The target was 3-aminobutyryl-CoA ammonia-lyase from Actinomycetota.

Target sequence: MIGLTVSHRRYVAHAHYGGGLVDGAYALALFGDVATEVCIRTDGDEGLFAGYADVRFLAPVRAGDVVEATAVVVAAGTRSRRLDLRLTVLCRARRDLRPSAAEVLDPPLLAVTATGTVVVPIGHPHGPTEVGKEGNATKEKANPG

Starting minibinder: MKGLEYFTLEDLEELLDEMEEDLASQAKRVKEMKEAAKENPELQSQLKVHEKIYENNAKNFKEVMDEYLKQKKEEEKQ

All structures here were modelled, and all binding outcomes were predicted from them rather than measured.

The first design put glycine in place of the binder's Phe7, asparagine in place of Ser25 and arginine in place of Ile53. Predicted affinity decreased sharply, and no reliable binding mode emerged. Phe7 had rested on target Leu48 and Val119 through Pro121, and Ile53 on target Leu28, Tyr52, Val55 and Phe57. Stripping a ring from one hydrophobic patch or pushing charge into the other could explain the loss.

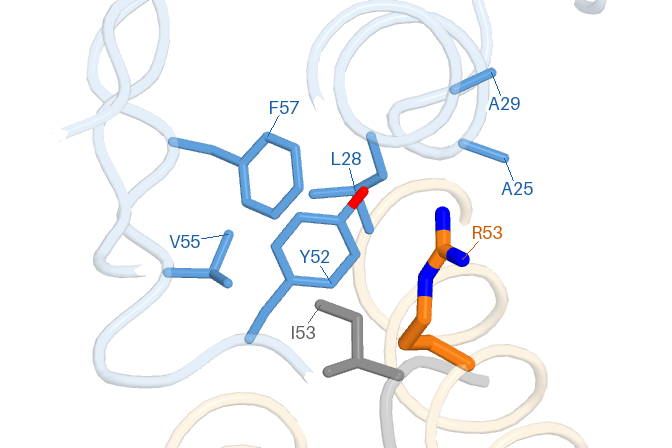
Arginine (orange) in place of Ile53 (gray), with target Leu28, Tyr52, Val55 and Phe57 (blue). The close-ups each come from a single predicted structure, whose polar contacts are dashed; the text goes by what most predictions agree on, which may be fewer bonds.

With arginine in place of Asp11 and valine in place of Ile53, the binder greatly underperformed the start in silico and could not be placed confidently. Asp11 had formed a salt bridge with target Arg79, which arginine would probably repel, while valine may have underfilled the hydrophobic patch.

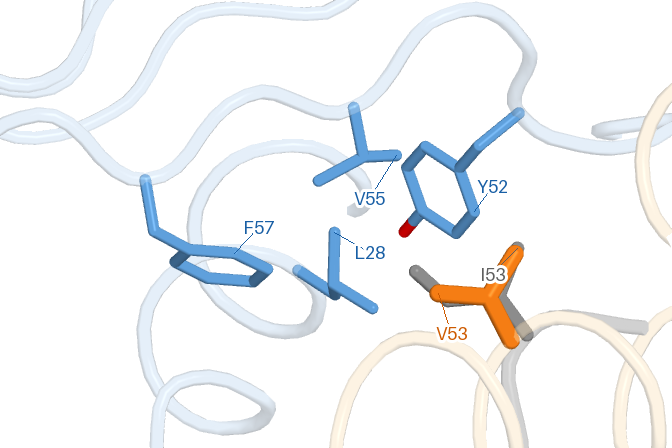
Valine in place of Ile53, with target Leu28, Tyr52, Val55 and Phe57.

Phenylalanine in place of Met1 and tyrosine in place of Phe7 decreased predicted affinity and left the pose uncertain. Both original residues had touched target Leu48, where extra bulk or a hydroxyl may have fitted poorly.

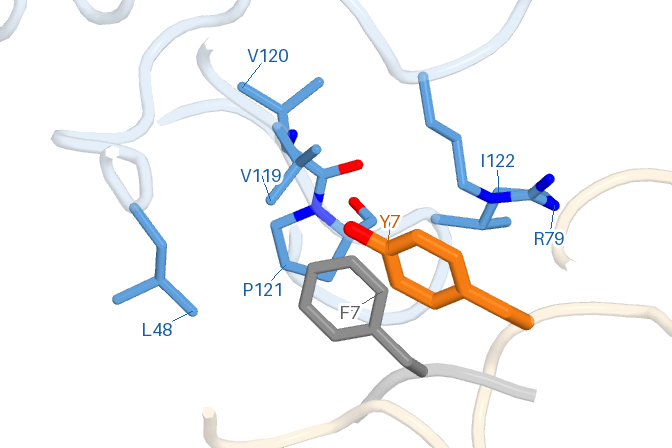
Tyrosine in place of Phe7, near target Leu48, Val119 and Pro121.

Valine in place of Leu15 and tyrosine in place of Glu18 left predicted affinity essentially level, so the starting design stayed. Valine still reached target Val119, and tyrosine traded a hydrogen bond to target Ser80 for packing against Ser80 and Arg82. Binder Glu14 gained hydrogen bonds, perhaps offsetting lost packing on target Leu48 and Gly24.

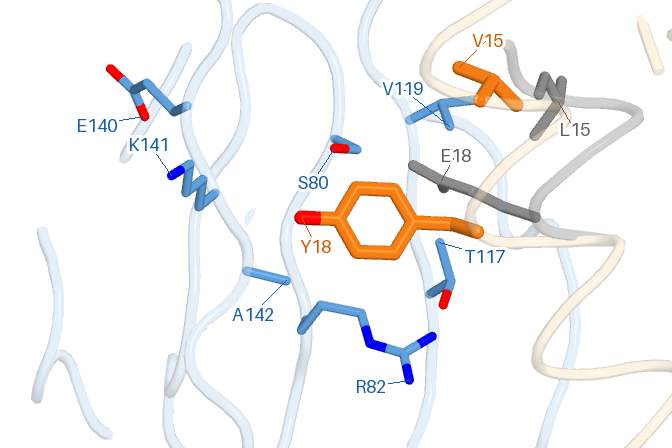
Valine in place of Leu15 and tyrosine in place of Glu18, with target Ser80, Arg82 and Val119.

Next came leucine in place of Glu18, isoleucine in place of Gln26 and threonine in place of Val49. The modelled interface improved greatly, making this the best design so far. Gln26 had made no lasting contact, whereas isoleucine lay against target Tyr52 and Ala53, and neighbouring binder Ser25 gained a hydrogen bond to that alanine's backbone. Leucine only grazed target Ser80, and threonine retained target Phe57. The new packing was a plausible cause, though no change was tested alone.

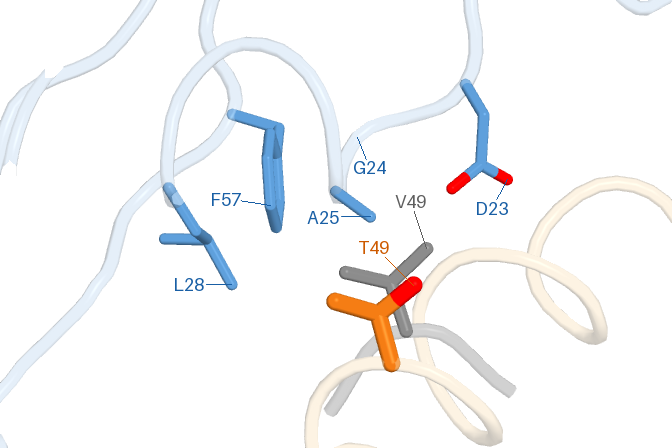
Threonine in place of Val49, near target Gly24 and Phe57.

On that background, valine in place of Ile26, isoleucine in place of Arg29 and valine in place of Gln46 made the modelled interface deteriorate badly. The shorter valines scarcely reached target Tyr52, Ala53 and Phe57. Arg29's salt bridge to target Asp54 also vanished, so any relief from repulsion by target Arg56 was apparently outweighed.

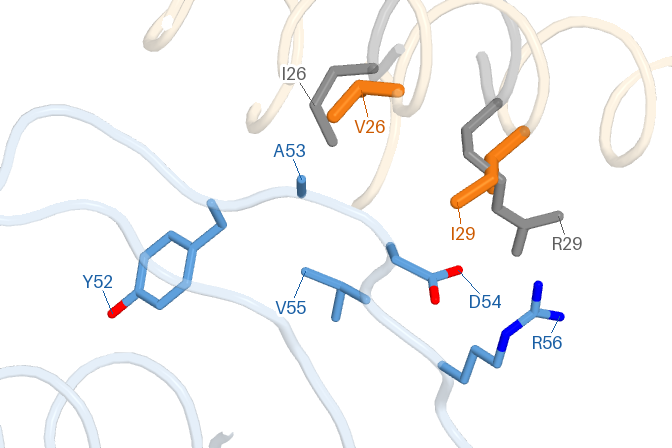
Valine in place of Ile26 and isoleucine in place of Arg29, along target Tyr52 through Arg56.

A design with tyrosine in place of both Gly3 and Asp11 underperformed heavily in silico, with no dependable pose. Gly3 had only brushed target Pro121, so losing Asp11's charge pairing with target Arg79 seemed the likelier cause.

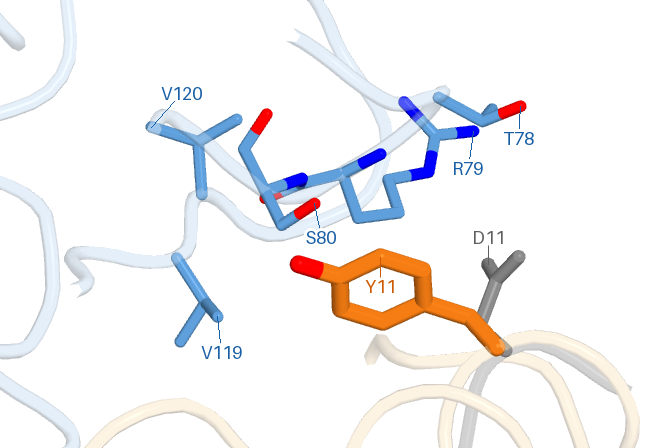
Tyrosine in place of Asp11, laid onto the earlier design's pose, near target Thr78, Arg79 and Ser80.

Isoleucine in place of Lys2, serine in place of Arg29 and glutamine in place of Ile53 brought a steep decrease in predicted affinity. The binder's placement was unresolved. Serine could not replace the salt bridge to target Asp54, and a polar amide probably suited target Leu28, Tyr52 and Val55 less than isoleucine had.

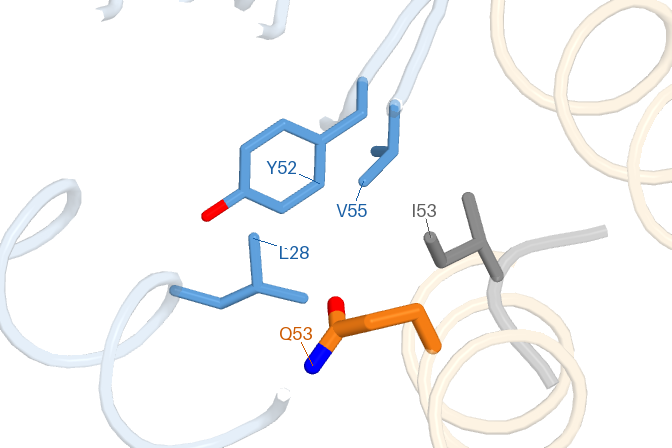
Glutamine in place of Ile53, with target Leu28, Tyr52 and Val55.

With tryptophan in place of Leu18, asparagine in place of Ser45 and isoleucine in place of Asn57, the modelled interface deteriorated severely. Tryptophan added packing on target Ser80, Arg82 and Thr117, and asparagine on target Tyr17. However, binder Asn57 and Ser25 had hydrogen-bonded to the target backbone at Tyr52 and Ala53, and both bonds disappeared. They may have mattered more than the added surface.

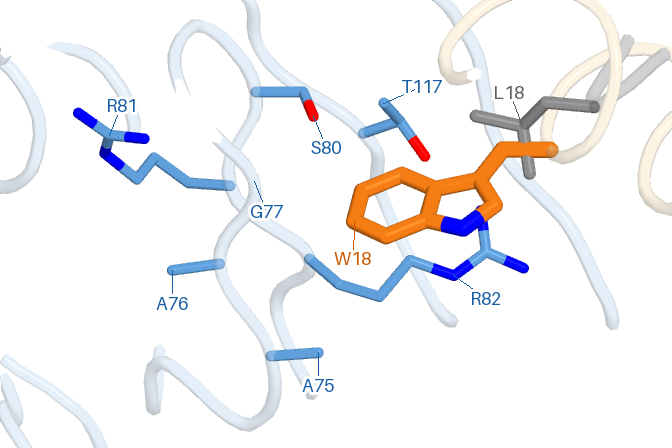
Tryptophan in place of Leu18, with target Ser80, Arg82 and Thr117.

Leucine in place of Phe7, together with alanine in place of both Asp11 and Arg29, decreased predicted affinity. Leucine kept target Arg79 and Val119 but gave up Leu48, Val120 and Pro121. The alanines removed the salt bridges to target Arg79 and Asp54.

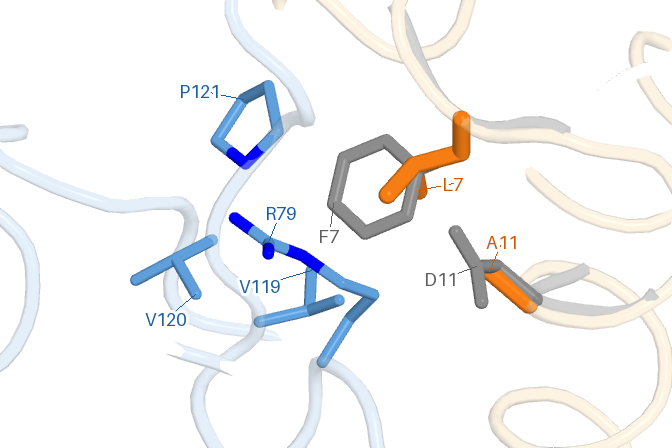
Leucine in place of Phe7 and alanine in place of Asp11, near target Arg79 and Val119, with the old binder laid onto the new pose.

Another design carried leucine in place of Lys2, glutamate in place of Leu15 and methionine in place of Gln46. It underperformed by a wide margin in silico. The unchanged contacts did not explain this, although burying a carboxylate against target Val119 could be costly.

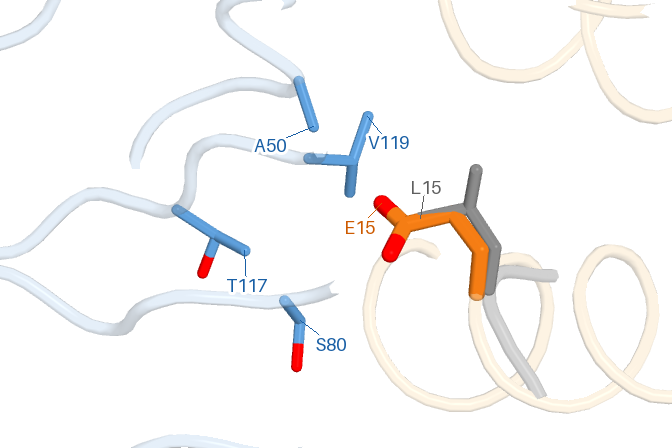
Glutamate in place of Leu15, near target Ala50, Thr117 and Val119.

Leucine in place of His50 and alanine in place of Glu75 increased predicted affinity, and both were carried forward. The contacts offered little explanation. Histidine had hydrogen-bonded to the backbone of target Val55 and leaned on Phe57, while leucine merely skimmed Val55. Position 75 stayed off the interface, and the only gain was binder Ile26 reaching target Asp54.

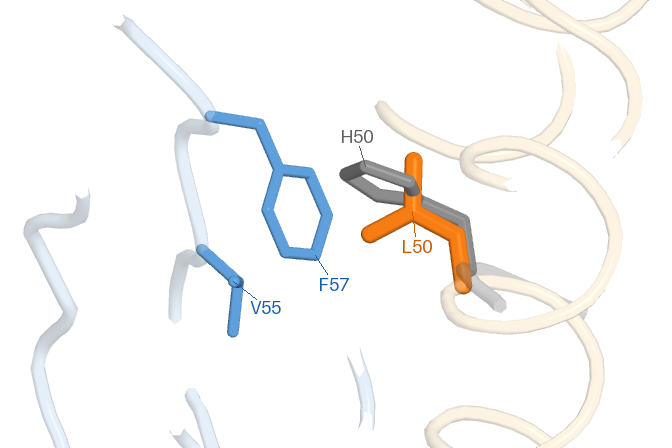
Leucine in place of His50, beside target Val55 and Phe57.

With isoleucine in place of both Gln46 and Asn60, the modelled interface deteriorated relative to the best design so far. Position 46 still met target Phe57, but isoleucine could not supply Asn60's hydrogen bonds to the backbone of target Phe49 and Ala50, a likely source of the loss.

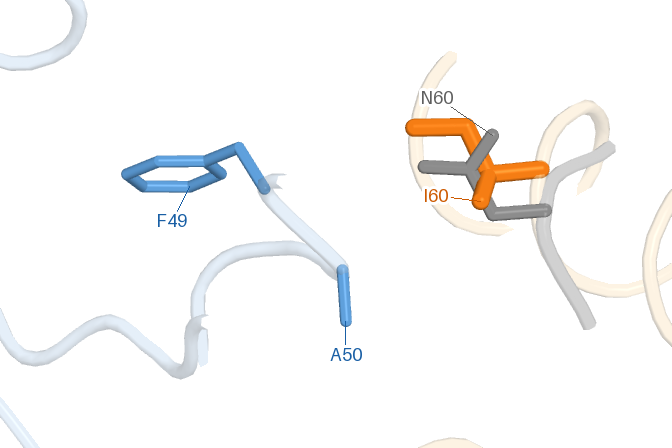
Isoleucine in place of Asn60, beside target Phe49 and Ala50.

The combination of leucine in place of Met1, asparagine in place of Ser45 and tryptophan in place of Ile53 underperformed in silico. Tryptophan reached target Phe49 and Gly51 but left Val55. Binder Met19 lost target Ala50, and binder Asn60 lost its bond to target Phe49, suggesting that the large ring disturbed the surrounding fit.

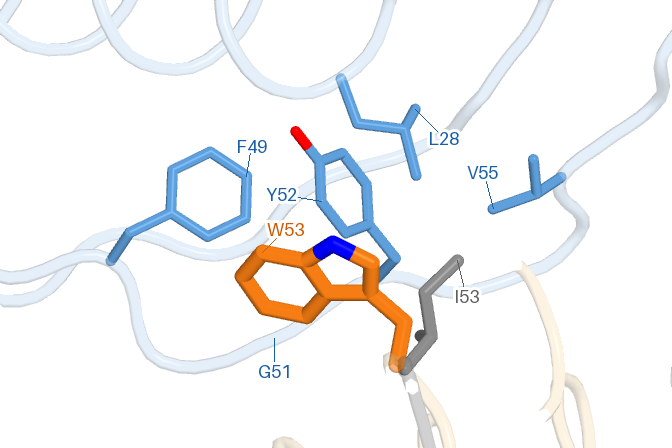
Tryptophan in place of Ile53, with target Leu28, Phe49, Gly51 and Tyr52.

Glutamine in place of Met19, valine in place of Ser25 and asparagine in place of Thr49 decreased predicted affinity greatly. Glutamine largely gave up methionine's packing on target Ala50, and valine lacked the hydroxyl for bonding to target Ala53. Asparagine's added contact with target Gly24 evidently did not compensate.

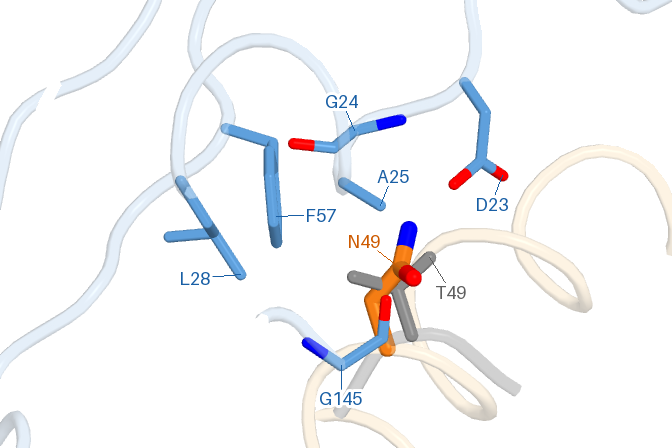
Asparagine in place of Thr49, near target Gly24 and Phe57.

With leucine in place of both Phe7 and Thr8, and tyrosine in place of Phe61, the binder outperformed the best design so far in silico and replaced it. Leu7 covered less of the target than phenylalanine had, but Leu8 settled against target Ile122, which threonine had hardly reached. Binder Met1, Tyr6 and Leu18 gained packing on target Ala50, His124 and Thr117, respectively, while Tyr61 made no stable contact. These gains may have outweighed losing the hydrogen bond to target Ala53 and the salt bridge to Asp54. Leucine at position 7 was therefore tolerable, casting suspicion on the alanines that had accompanied it earlier.

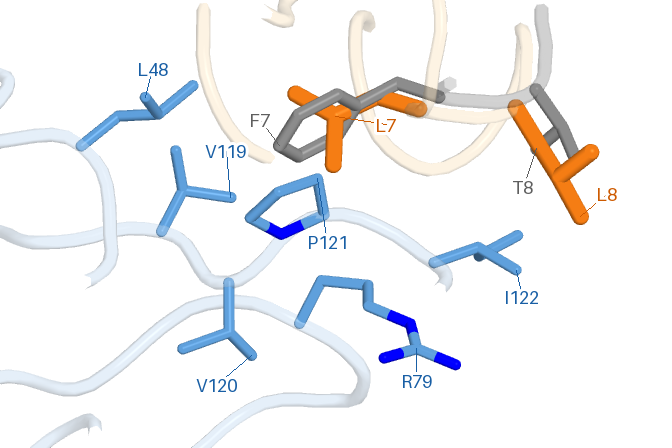
Leucine in place of Phe7 and Thr8, with target Arg79, Val119 and Ile122.

Valine in place of Met1, isoleucine in place of Asp22 and histidine in place of Ile53 caused the modelled interface to deteriorate sharply. Asp22's salt bridge to target Arg82 and hydrogen bond to Thr117 were lost, and histidine held target Tyr52 but not Leu28 or Val55. The binder shifted, and its Tyr6 and Leu8 lost their hold on target Ile122.

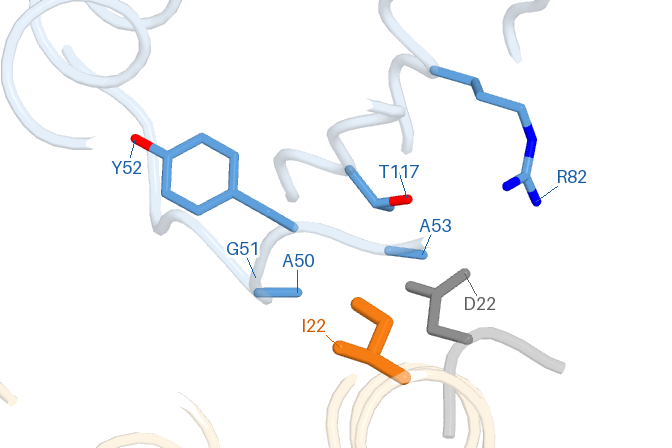
Isoleucine in place of Asp22, with target Ala50, Gly51, Arg82 and Thr117.

The best design overall carried Leu7, Leu8, Leu18, Ile26, Thr49, Leu50, Tyr61 and Ala75. It far outperformed the start in silico, with a confidently modelled interface.

Final sequence: MKGLEYLLLEDLEELLDLMEEDLASIAKRVKEMKEAAKENPELQSQLKTLEKIYENNAKNYKEVMDEYLKQKKEAEKQ

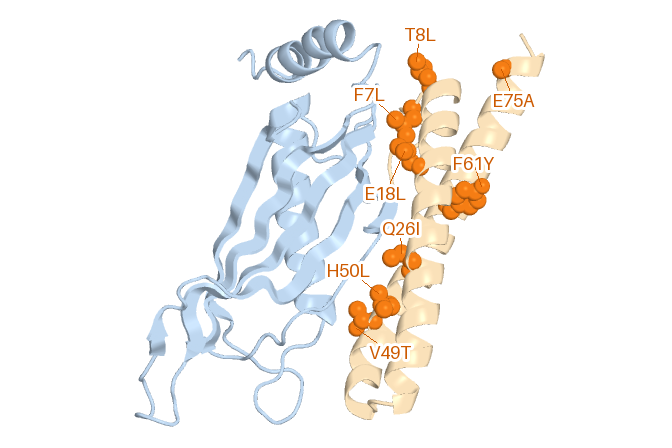
The final complex, with the target pale blue, the binder pale orange and side chains differing from the start as orange spheres.

Because changes always came in groups, preferences at single positions remained inferences. The predictions favored a binder that covered the target strand from Leu48 to Phe57 with both hydrophobic packing and hydrogen bonds to its backbone. Binder Met19, Ile26, Leu50 and especially Ile53 supplied the packing, helped by Gln46 and Thr49, while Ser25, Arg29, Asn57 and Asn60 supplied the bonds. They also favored leucines at binder positions 7, 8 and 15 against target Val119 and Ile122, a backbone bond from binder Tyr6 to target Ile122, and aspartates at 11 and 22 facing target Arg79 and Arg82.

The predictions disfavored designs that removed those acids, replaced Arg29, or exchanged the backbone-binding serine and asparagines for hydrophobic residues. The same held for designs that put polar groups at 15 or 19, or made position 53 smaller, bulkier or more polar. Extra contact from a large side chain was no guarantee of higher predicted affinity.